Side-chain swaps in a nanobody against a DUF448 domain-containing protein

The site on this target, a DUF448 domain-containing protein from the Terrabacteria group, posed a problem of mixed chemistry. Acidic and basic side chains lay among small nonpolar ones on a mostly helical surface, so a binder had to cover the nonpolar patches while accommodating both kinds of charge. All structures and binding outcomes described here were computed, and none was measured.

Target sequence: MTKKVPIRTCIACRASSDKRTLVRFVCGADGVVALDASGKMAGRGAYVCADEACFAKACEKRLLGGRLRTKVGNDDYERLRADFDAYMRTSSAASAGDR

Starting nanobody: QVQLVESGGGLVQAGGSLRLSCAASGFGFSPYVYRWYRQAPGKEREWVAAINFEFPSVYYADSVKGRFTISRDNAKNTVYLQMNSLKPEDTAVYYCNVFLFWNVPDADVYWGQGTQVTVSA

Predicted structure:
Amino acid sequence: MTKKVPIRTCIACRASSDKRTLVRFVCGADGVVALDASGKMAGRGAYVCADEACFAKACEKRLLGGRLRTKVGNDDYERLRADFDAYMRTSSAASAGDR
Amino acid sequence: QVQLVESGGGLVQAGGSLRLSCAASGFGFSPYVYRWYRQAPGKEREWVAAINFEFPSVYYADSVKGRFTISRDNAKNTVYLQMNSLKPEDTAVYYCNVFLFWNVPDADVYWGQGTQVTVSA
């Protein structure tokens, strides 16, 4: 029996998860979209490259709301930008500077 | 054990100011994002502001931009929310919340107990 790992696609640039690191966003039970770094949150996911340009495009084109079937307003995108920026800094620092 | 303690709330007249504090303890890693939320009676909790712990970026909801300032004191592991030009619409229980490093199990989101801010007309 082969372990199956789904291929996901960035909603901004359509790159596949086998070629890019993607960040998962999920709409929680309370209707609030969150960055799901652990992959443990239940629900429909939207995936964006771990890349400033892709996240900026997702915000500019407001791509999360349609994909997650919930309202995602200006304040939600700004809140998620804070989390995304932290993800980018800590993921890069952990990989590059761990030694 | 992770703990977040908010303080600094109170009763103030419209146009006044308050400074809220969020003291954090018990983390194995420093939180990466500190957030302030608020919840008025009968309304859903709403995000107010955030600060990146490692990088001094600050983020604000539209309704508080220009009036609220988020800041931090890394030595005390404490985050502040300076609230100026307060309006009755700012009346709420204010909560601080953290986003921890995501490779730490069960440490995605922690909440404090909240501090009441009441702005009289």

Residues were numbered sequentially along each chain, without an antibody numbering scheme. At the start, the nanobody's framework lay against target Asp75, Glu78 and Arg79, while its binding loops (CDRs) followed the helix towards target Thr90 and reached Leu35 on a target strand. Each mutant was made from, and compared with, the running best.

1. Mutant Arg35Gln. Predicted outcome: a large loss of affinity. In CDR1, Arg35 had formed a salt bridge with target Asp83, and with glutamine there the nanobody could not be placed reliably. The shorter, neutral amide probably could not replace that charge pair.

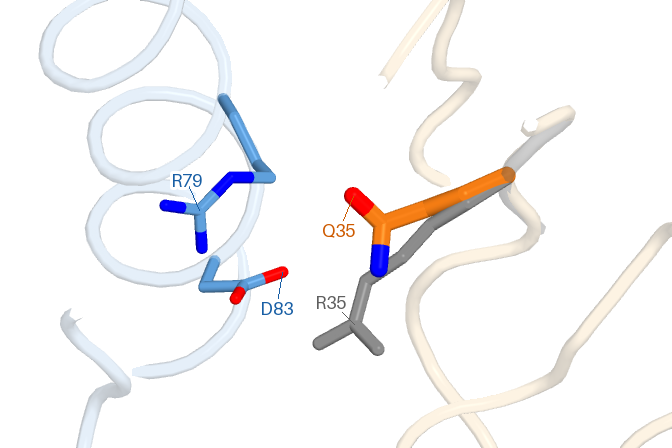
Arg35Gln is overlaid on the earlier pose, with the old side chain gray, the new one orange, and target Arg79 and Asp83 blue. Only one of the repeated predictions is pictured each time, with dashes for its possible hydrogen bonds; the text follows the consensus of the predictions, so the two can differ.

2. In predicted binding, the Phe101Ala mutant was severely impaired. The CDR3 ring had rested against target Thr90, and no convincing complex emerged without it. A methyl group presumably left too little nonpolar surface to cover that spot.

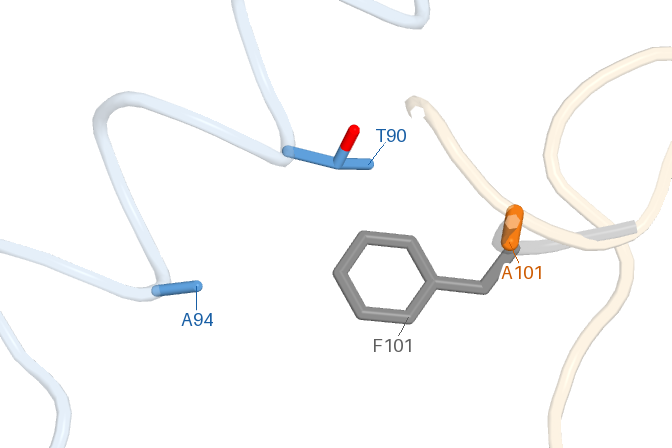
Phe101Ala is overlaid on the earlier pose near target Thr90 and Ala94.

3. The Phe99Leu mutant looked, as modelled, like a far worse binder than the running best. Phe99 in CDR3 had lain against target Leu35 and Asp83, whereas the mutant had no well-defined binding mode. Since leucine is also hydrophobic, the size and flat shape of the ring seemed to matter.

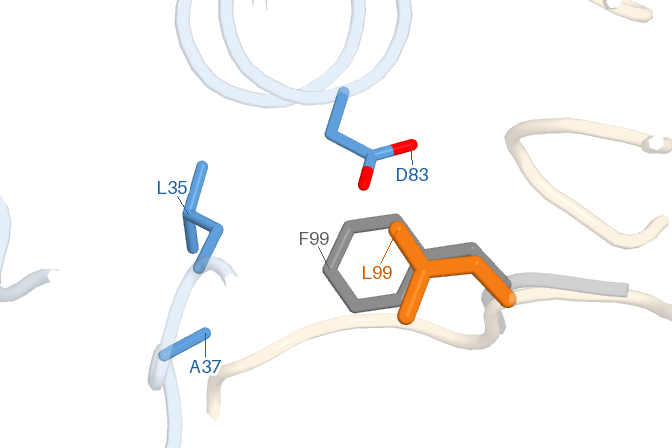
Phe99Leu is shown in the earlier pose with target Leu35, Ala37 and Asp83.

4. The mutant combining Tyr32Gln, Tyr59Asp and Phe99Asp was predicted to bind the target far worse. Tyr32 in CDR1 had touched target Thr90, while Tyr59 in CDR2 had covered target Glu78, Arg81 and Ala82 and hydrogen-bonded to Asp85. With these rings and the nanobody's Phe99 gone, its placement was uncertain. The new carboxylates may have repelled the target's acids, but no swap could be singled out.

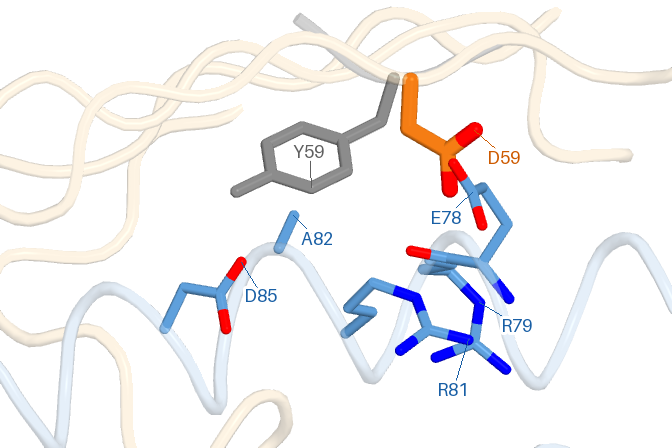
Tyr59Asp is overlaid on the earlier pose beside target Glu78, Arg79, Arg81, Ala82 and Asp85.

5. Next came Tyr32Asp, which greatly worsened predicted binding. It removed the CDR1 ring that had met target Thr90 and left no dependable model of the complex. A negative charge, costly to shield from water, may have been unwelcome here.

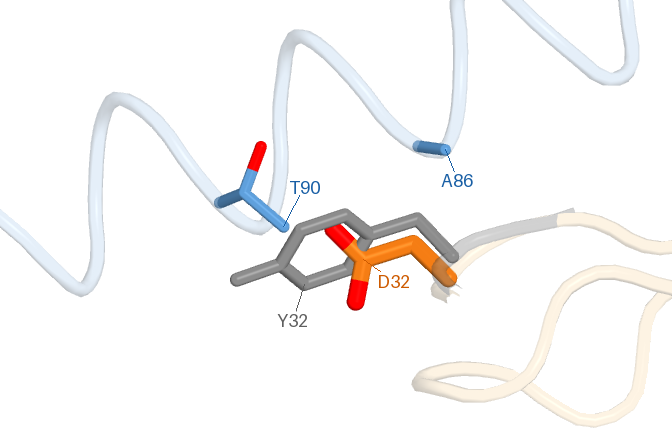
Tyr32Asp is shown in the earlier pose with target Ala86 and Thr90.

6. Mutant Tyr59Met, Pro105Lys and Asp106Glu. Predicted outcome: a large loss of affinity. In CDR2, Met59 still met target Glu78 and Arg81 but lacked the Ala82 contact and the hydrogen bond to Asp85. The swapped CDR3 positions, previously without steady contacts, only grazed the target loop around Ala37. The nanobody shifted, bringing its Tyr32 onto target Ala86 and its Val104 onto target Ser91, while its Ala61 left target Asp75. Loss of the tyrosine was a plausible cause, though not an isolated one.

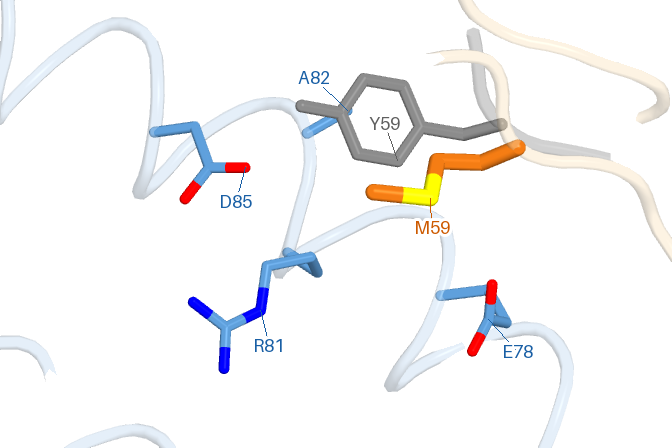
Tyr59Met is shown with target Glu78, Arg81, Ala82 and Asp85.

7. In predicted binding, the Pro105Arg mutant was improved, and it replaced the starting design as the running best. The CDR3 proline had made no steady contact, and arginine only brushed target Ala37 and Ser38. Elsewhere, nanobody Glu54 gained a salt bridge with target Arg89, and nanobody Val104 took over from Tyr32 against target Thr90. Removing proline's backbone restraint may have let the loop settle differently, which perhaps mattered more than the added charge.

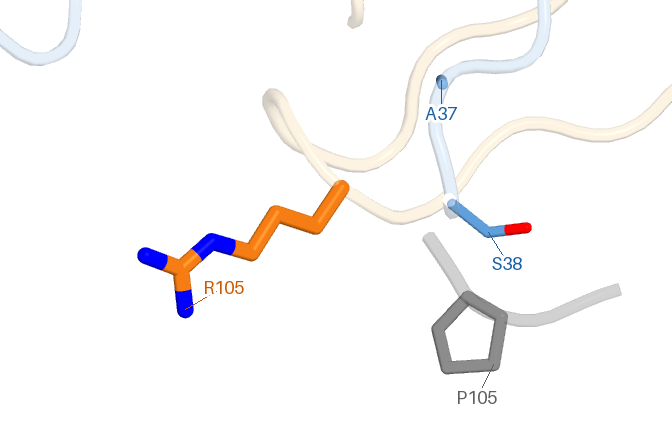
Pro105Arg is shown near target Ala37 and Ser38, with the old binder overlaid on the new pose.

8. The Tyr59Glu mutant looked, as modelled, like a much worse binder than the running best. The CDR2 tyrosine had spanned target Glu78, Arg81 and Ala82 and hydrogen-bonded to Asp85, but glutamate gave no trustworthy arrangement. It offered neither a ring nor a hydrogen-bond donor, and its charge was probably repelled by the flanking acids.

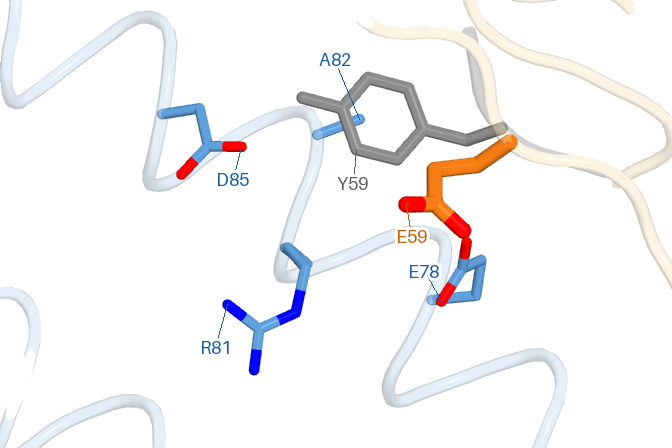
Tyr59Glu is overlaid on the earlier pose beside target Glu78, Arg81, Ala82 and Asp85.

9. The Val104Arg mutant was predicted to bind the target better and became the running best. In CDR3, arginine kept valine's contacts with target Tyr87, Thr90 and Ser91 and added hydrogen bonds to the backbone of Tyr87, Met88 and Thr90. The C-terminal end of a helix exposes unpaired carbonyl oxygens, so a long, positively charged donor probably helped by capping it.

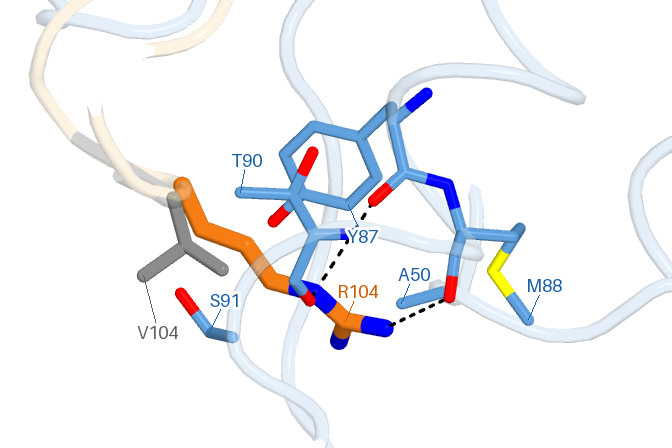
Val104Arg is shown with target Tyr87, Met88, Thr90 and Ser91.

10. Next came Asn52Thr, Glu54Gly and Arg104Pro, which together worsened predicted binding. In CDR2, Thr52 traded a hydrogen bond to the backbone of target Ala82 for packing there and a hydrogen bond to Asp85. Nanobody Gly54 gave up the salt bridge with target Arg89 and bonded to Asp85 through its own backbone. In CDR3, Pro104 lost the bonds to the helix end and merely skimmed target Ser38. The nanobody moved, its Tyr32 engaging target Asp85 and Ala86 while its Pro31 and Val33 lost contacts. The new interactions apparently did not repay the combined losses.

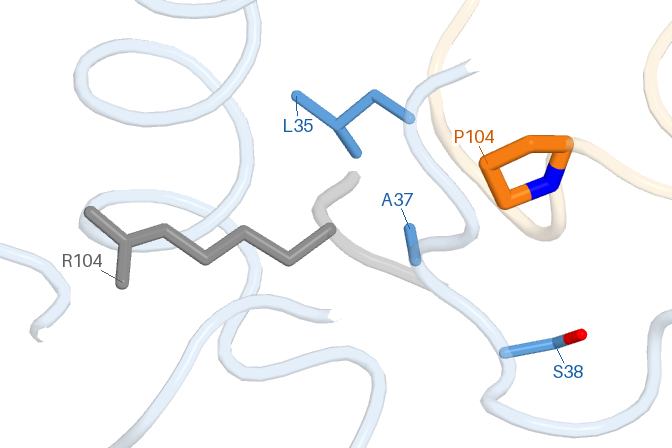
Arg104Pro is shown near target Leu35, Ala37 and Ser38, with the old binder overlaid on the new pose.

11. Mutant Pro31Trp, Glu54Gln and Phe99Tyr. Predicted outcome: a large loss of affinity. Pro31 in CDR1 had sat against target Arg89 and Thr90, nanobody Glu54 had paired with that arginine, and nanobody Phe99 had covered target Leu35 and Asp83. The mutant could not be positioned with confidence. Added bulk, a lost charge pair or a buried hydroxyl could each have contributed.

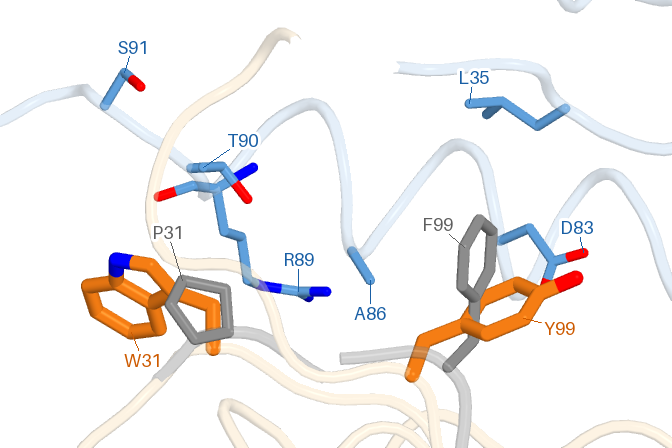
Phe99Tyr and Pro31Trp are overlaid on the earlier pose near target Leu35, Asp83, Arg89 and Thr90.

12. In predicted binding, the Arg105His mutant was essentially unchanged, and arginine was kept. Either CDR3 residue only brushed target Ala37 and Ser38, although nanobody Pro31 lost touch with target Arg89 in the mutant. Histidine is mostly neutral, which supported the inference that this position did not need a positive charge.

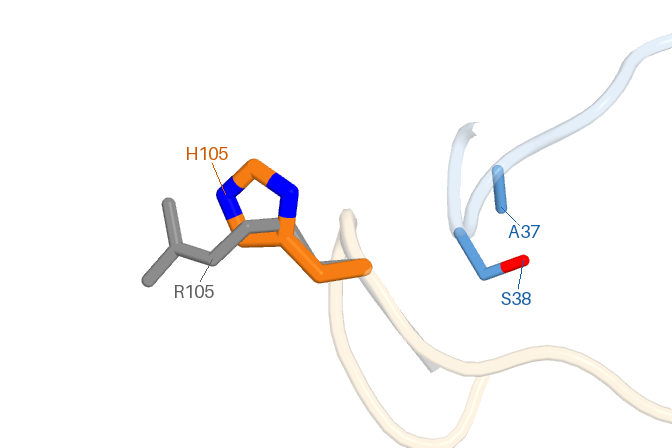
Arg105His is shown beside target Ala37 and Ser38.

13. The mutant combining Phe99Ile, Phe101Lys and Asn103Ser looked, as modelled, like a far worse binder than the running best. In CDR3, Ile99 lost target Leu35 and scarcely reached Asp83. Nanobody Phe101 had by then covered target Leu35, Ala37, Ala86, Tyr87 and Thr90, but lysine made no lasting contact. Nanobody Ser103 lost a faint contact with target Thr90 and Ser91, the pose shifted, and CDR1 contacts fell away. Stripping the rings from a largely nonpolar patch was the likeliest cause.

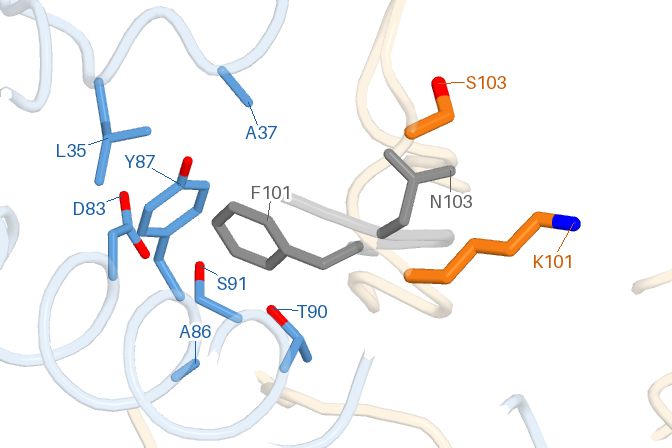
Phe101Lys and Asn103Ser are shown with target Leu35, Ala37, Ala86, Tyr87, Thr90 and Ser91.

14. The mutant combining Tyr32Asn, Asn52Ile and Val109Thr was predicted to bind the target better, and all three swaps were carried forward. In CDR2, Ile52 exchanged the hydrogen bond to the backbone of target Ala82 for packing against Asp85 and Ala86. Nanobody Asn32 lost a marginal contact with target Ala86, and CDR3 position 109 had no steady contact before or after. Nanobody Val33 moved from target Asp83 to Ala82, and nanobody Phe101 left target Ala37. Isoleucine's nonpolar fit on the helix was a reasonable explanation, but it was never tested alone.

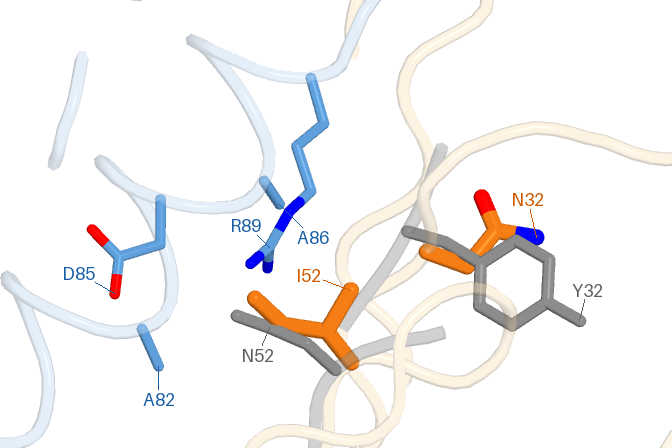
Asn52Ile and Tyr32Asn are shown with target Ala82, Asp85, Ala86 and Arg89.

15. Next came Phe101Tyr, which left predicted binding about the same and was not kept. The CDR3 ring still covered target Leu35, Ala86, Tyr87 and Thr90, and it gained a hydrogen bond to the backbone of Asp83. That bond may only have offset the cost of taking a hydroxyl out of water.

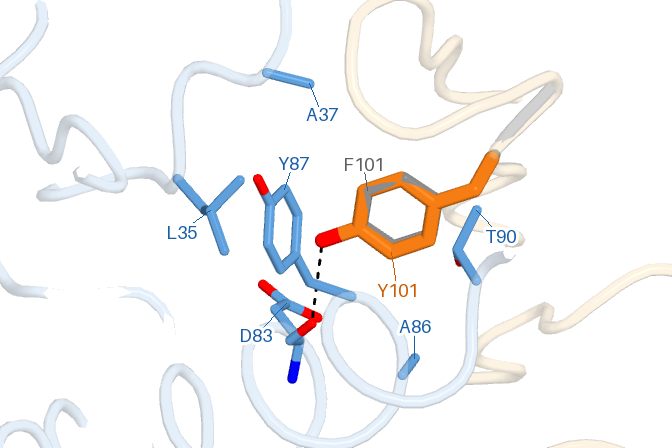
Phe101Tyr is shown among target Leu35, Asp83, Ala86, Tyr87 and Thr90.

16. Mutant Trp102Gln. Predicted outcome: no appreciable change in affinity. The CDR3 tryptophan had leaned on target Arg99, whereas glutamine found no steady partner. A contact with the target's last residue, likely a mobile one, seemed to be worth little. Tryptophan was retained.

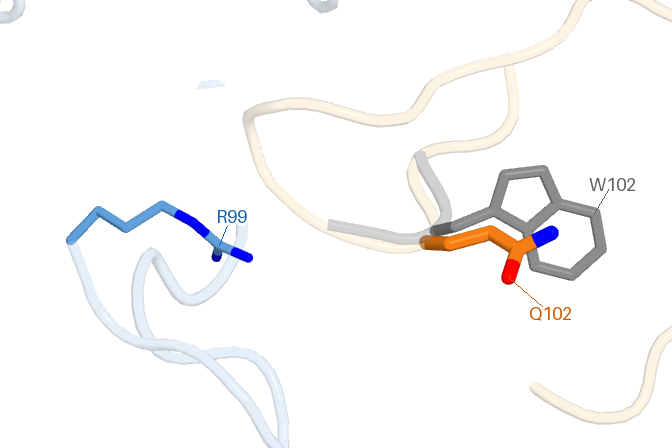
Trp102Gln is shown beside target Arg99.

17. In predicted binding, the mutant combining Val33Gln, Arg35Glu and Arg104His was severely impaired. In CDR1, Val33 had touched target Ala82 and Arg35 had paired with target Asp83, while Arg104 in CDR3 had capped the helix. No reliable complex was obtained. Reversing the charge opposite target Asp83 was probably harmful, in line with the Arg35Gln result, though the other swaps may have added to the loss.

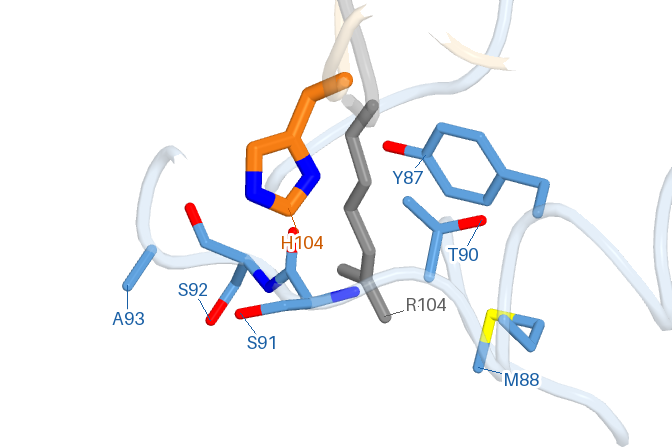
Arg104His is overlaid on the earlier pose near target Tyr87, Met88, Thr90, Ser91 and Ser92.

18. The mutant combining Phe101Trp, Arg105Gln and Asp106Tyr looked, as modelled, like a worse binder than the running best. In CDR3, Trp101 kept the old ring's contacts and added target Ala37, Gln105 still grazed target Ala37 and Ser38, and Tyr106 forfeited a salt bridge with target Arg99. Nanobody Phe99 also lost target Leu35. The larger indole may have displaced the neighbouring ring, but this could not be separated from the lost charge pair.

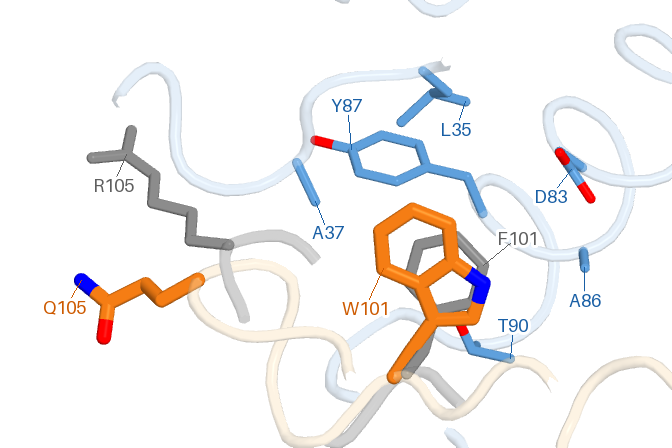
Phe101Trp and Arg105Gln are shown with target Leu35, Ala37, Ala86, Tyr87 and Thr90.

The best design overall was mutant 14, which carried Tyr32Asn, Asn52Ile, Val104Arg, Pro105Arg and Val109Thr. It was predicted to bind far better than the starting nanobody, and its interface was modelled with confidence.

Final sequence: QVQLVESGGGLVQAGGSLRLSCAASGFGFSPNVYRWYRQAPGKEREWVAAIIFEFPSVYYADSVKGRFTISRDNAKNTVYLQMNSLKPEDTAVYYCNVFLFWNRRDADTYWGQGTQVTVSA

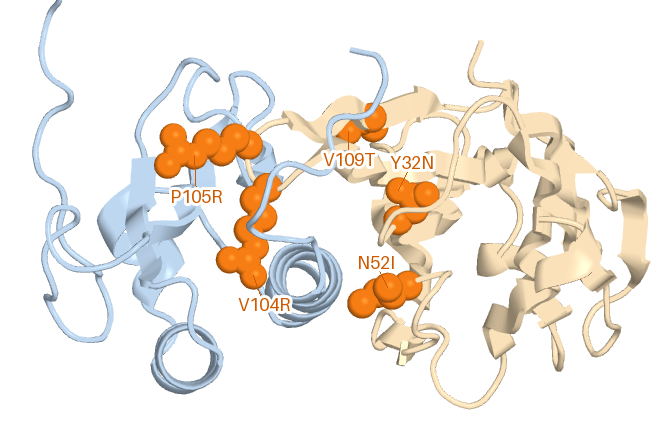
The final complex is shown with the target pale blue, the binder pale orange, and side chains that differ from the start as orange spheres.

Taken together, the predictions favored aromatic rings along the target helix and arginines at specific polar sites. The binder's interface rested on Arg35 opposite target Asp83, Tyr59 bonding to target Asp85, Phe99 against target Leu35, and phenylalanine or tyrosine at 101 over the patch around target Ala86 and Tyr87. Predicted binding gained from a binder arginine at 104 capping the helix end, from replacing proline at 105, where arginine and histidine served alike, and, less certainly, from a nonpolar isoleucine at 52. Binder position 102 tolerated the loss of its ring. The predictions disfavored acids at binder positions 32 and 59, loss of the positive charge at 35, and nonaromatic side chains at 99 or 101.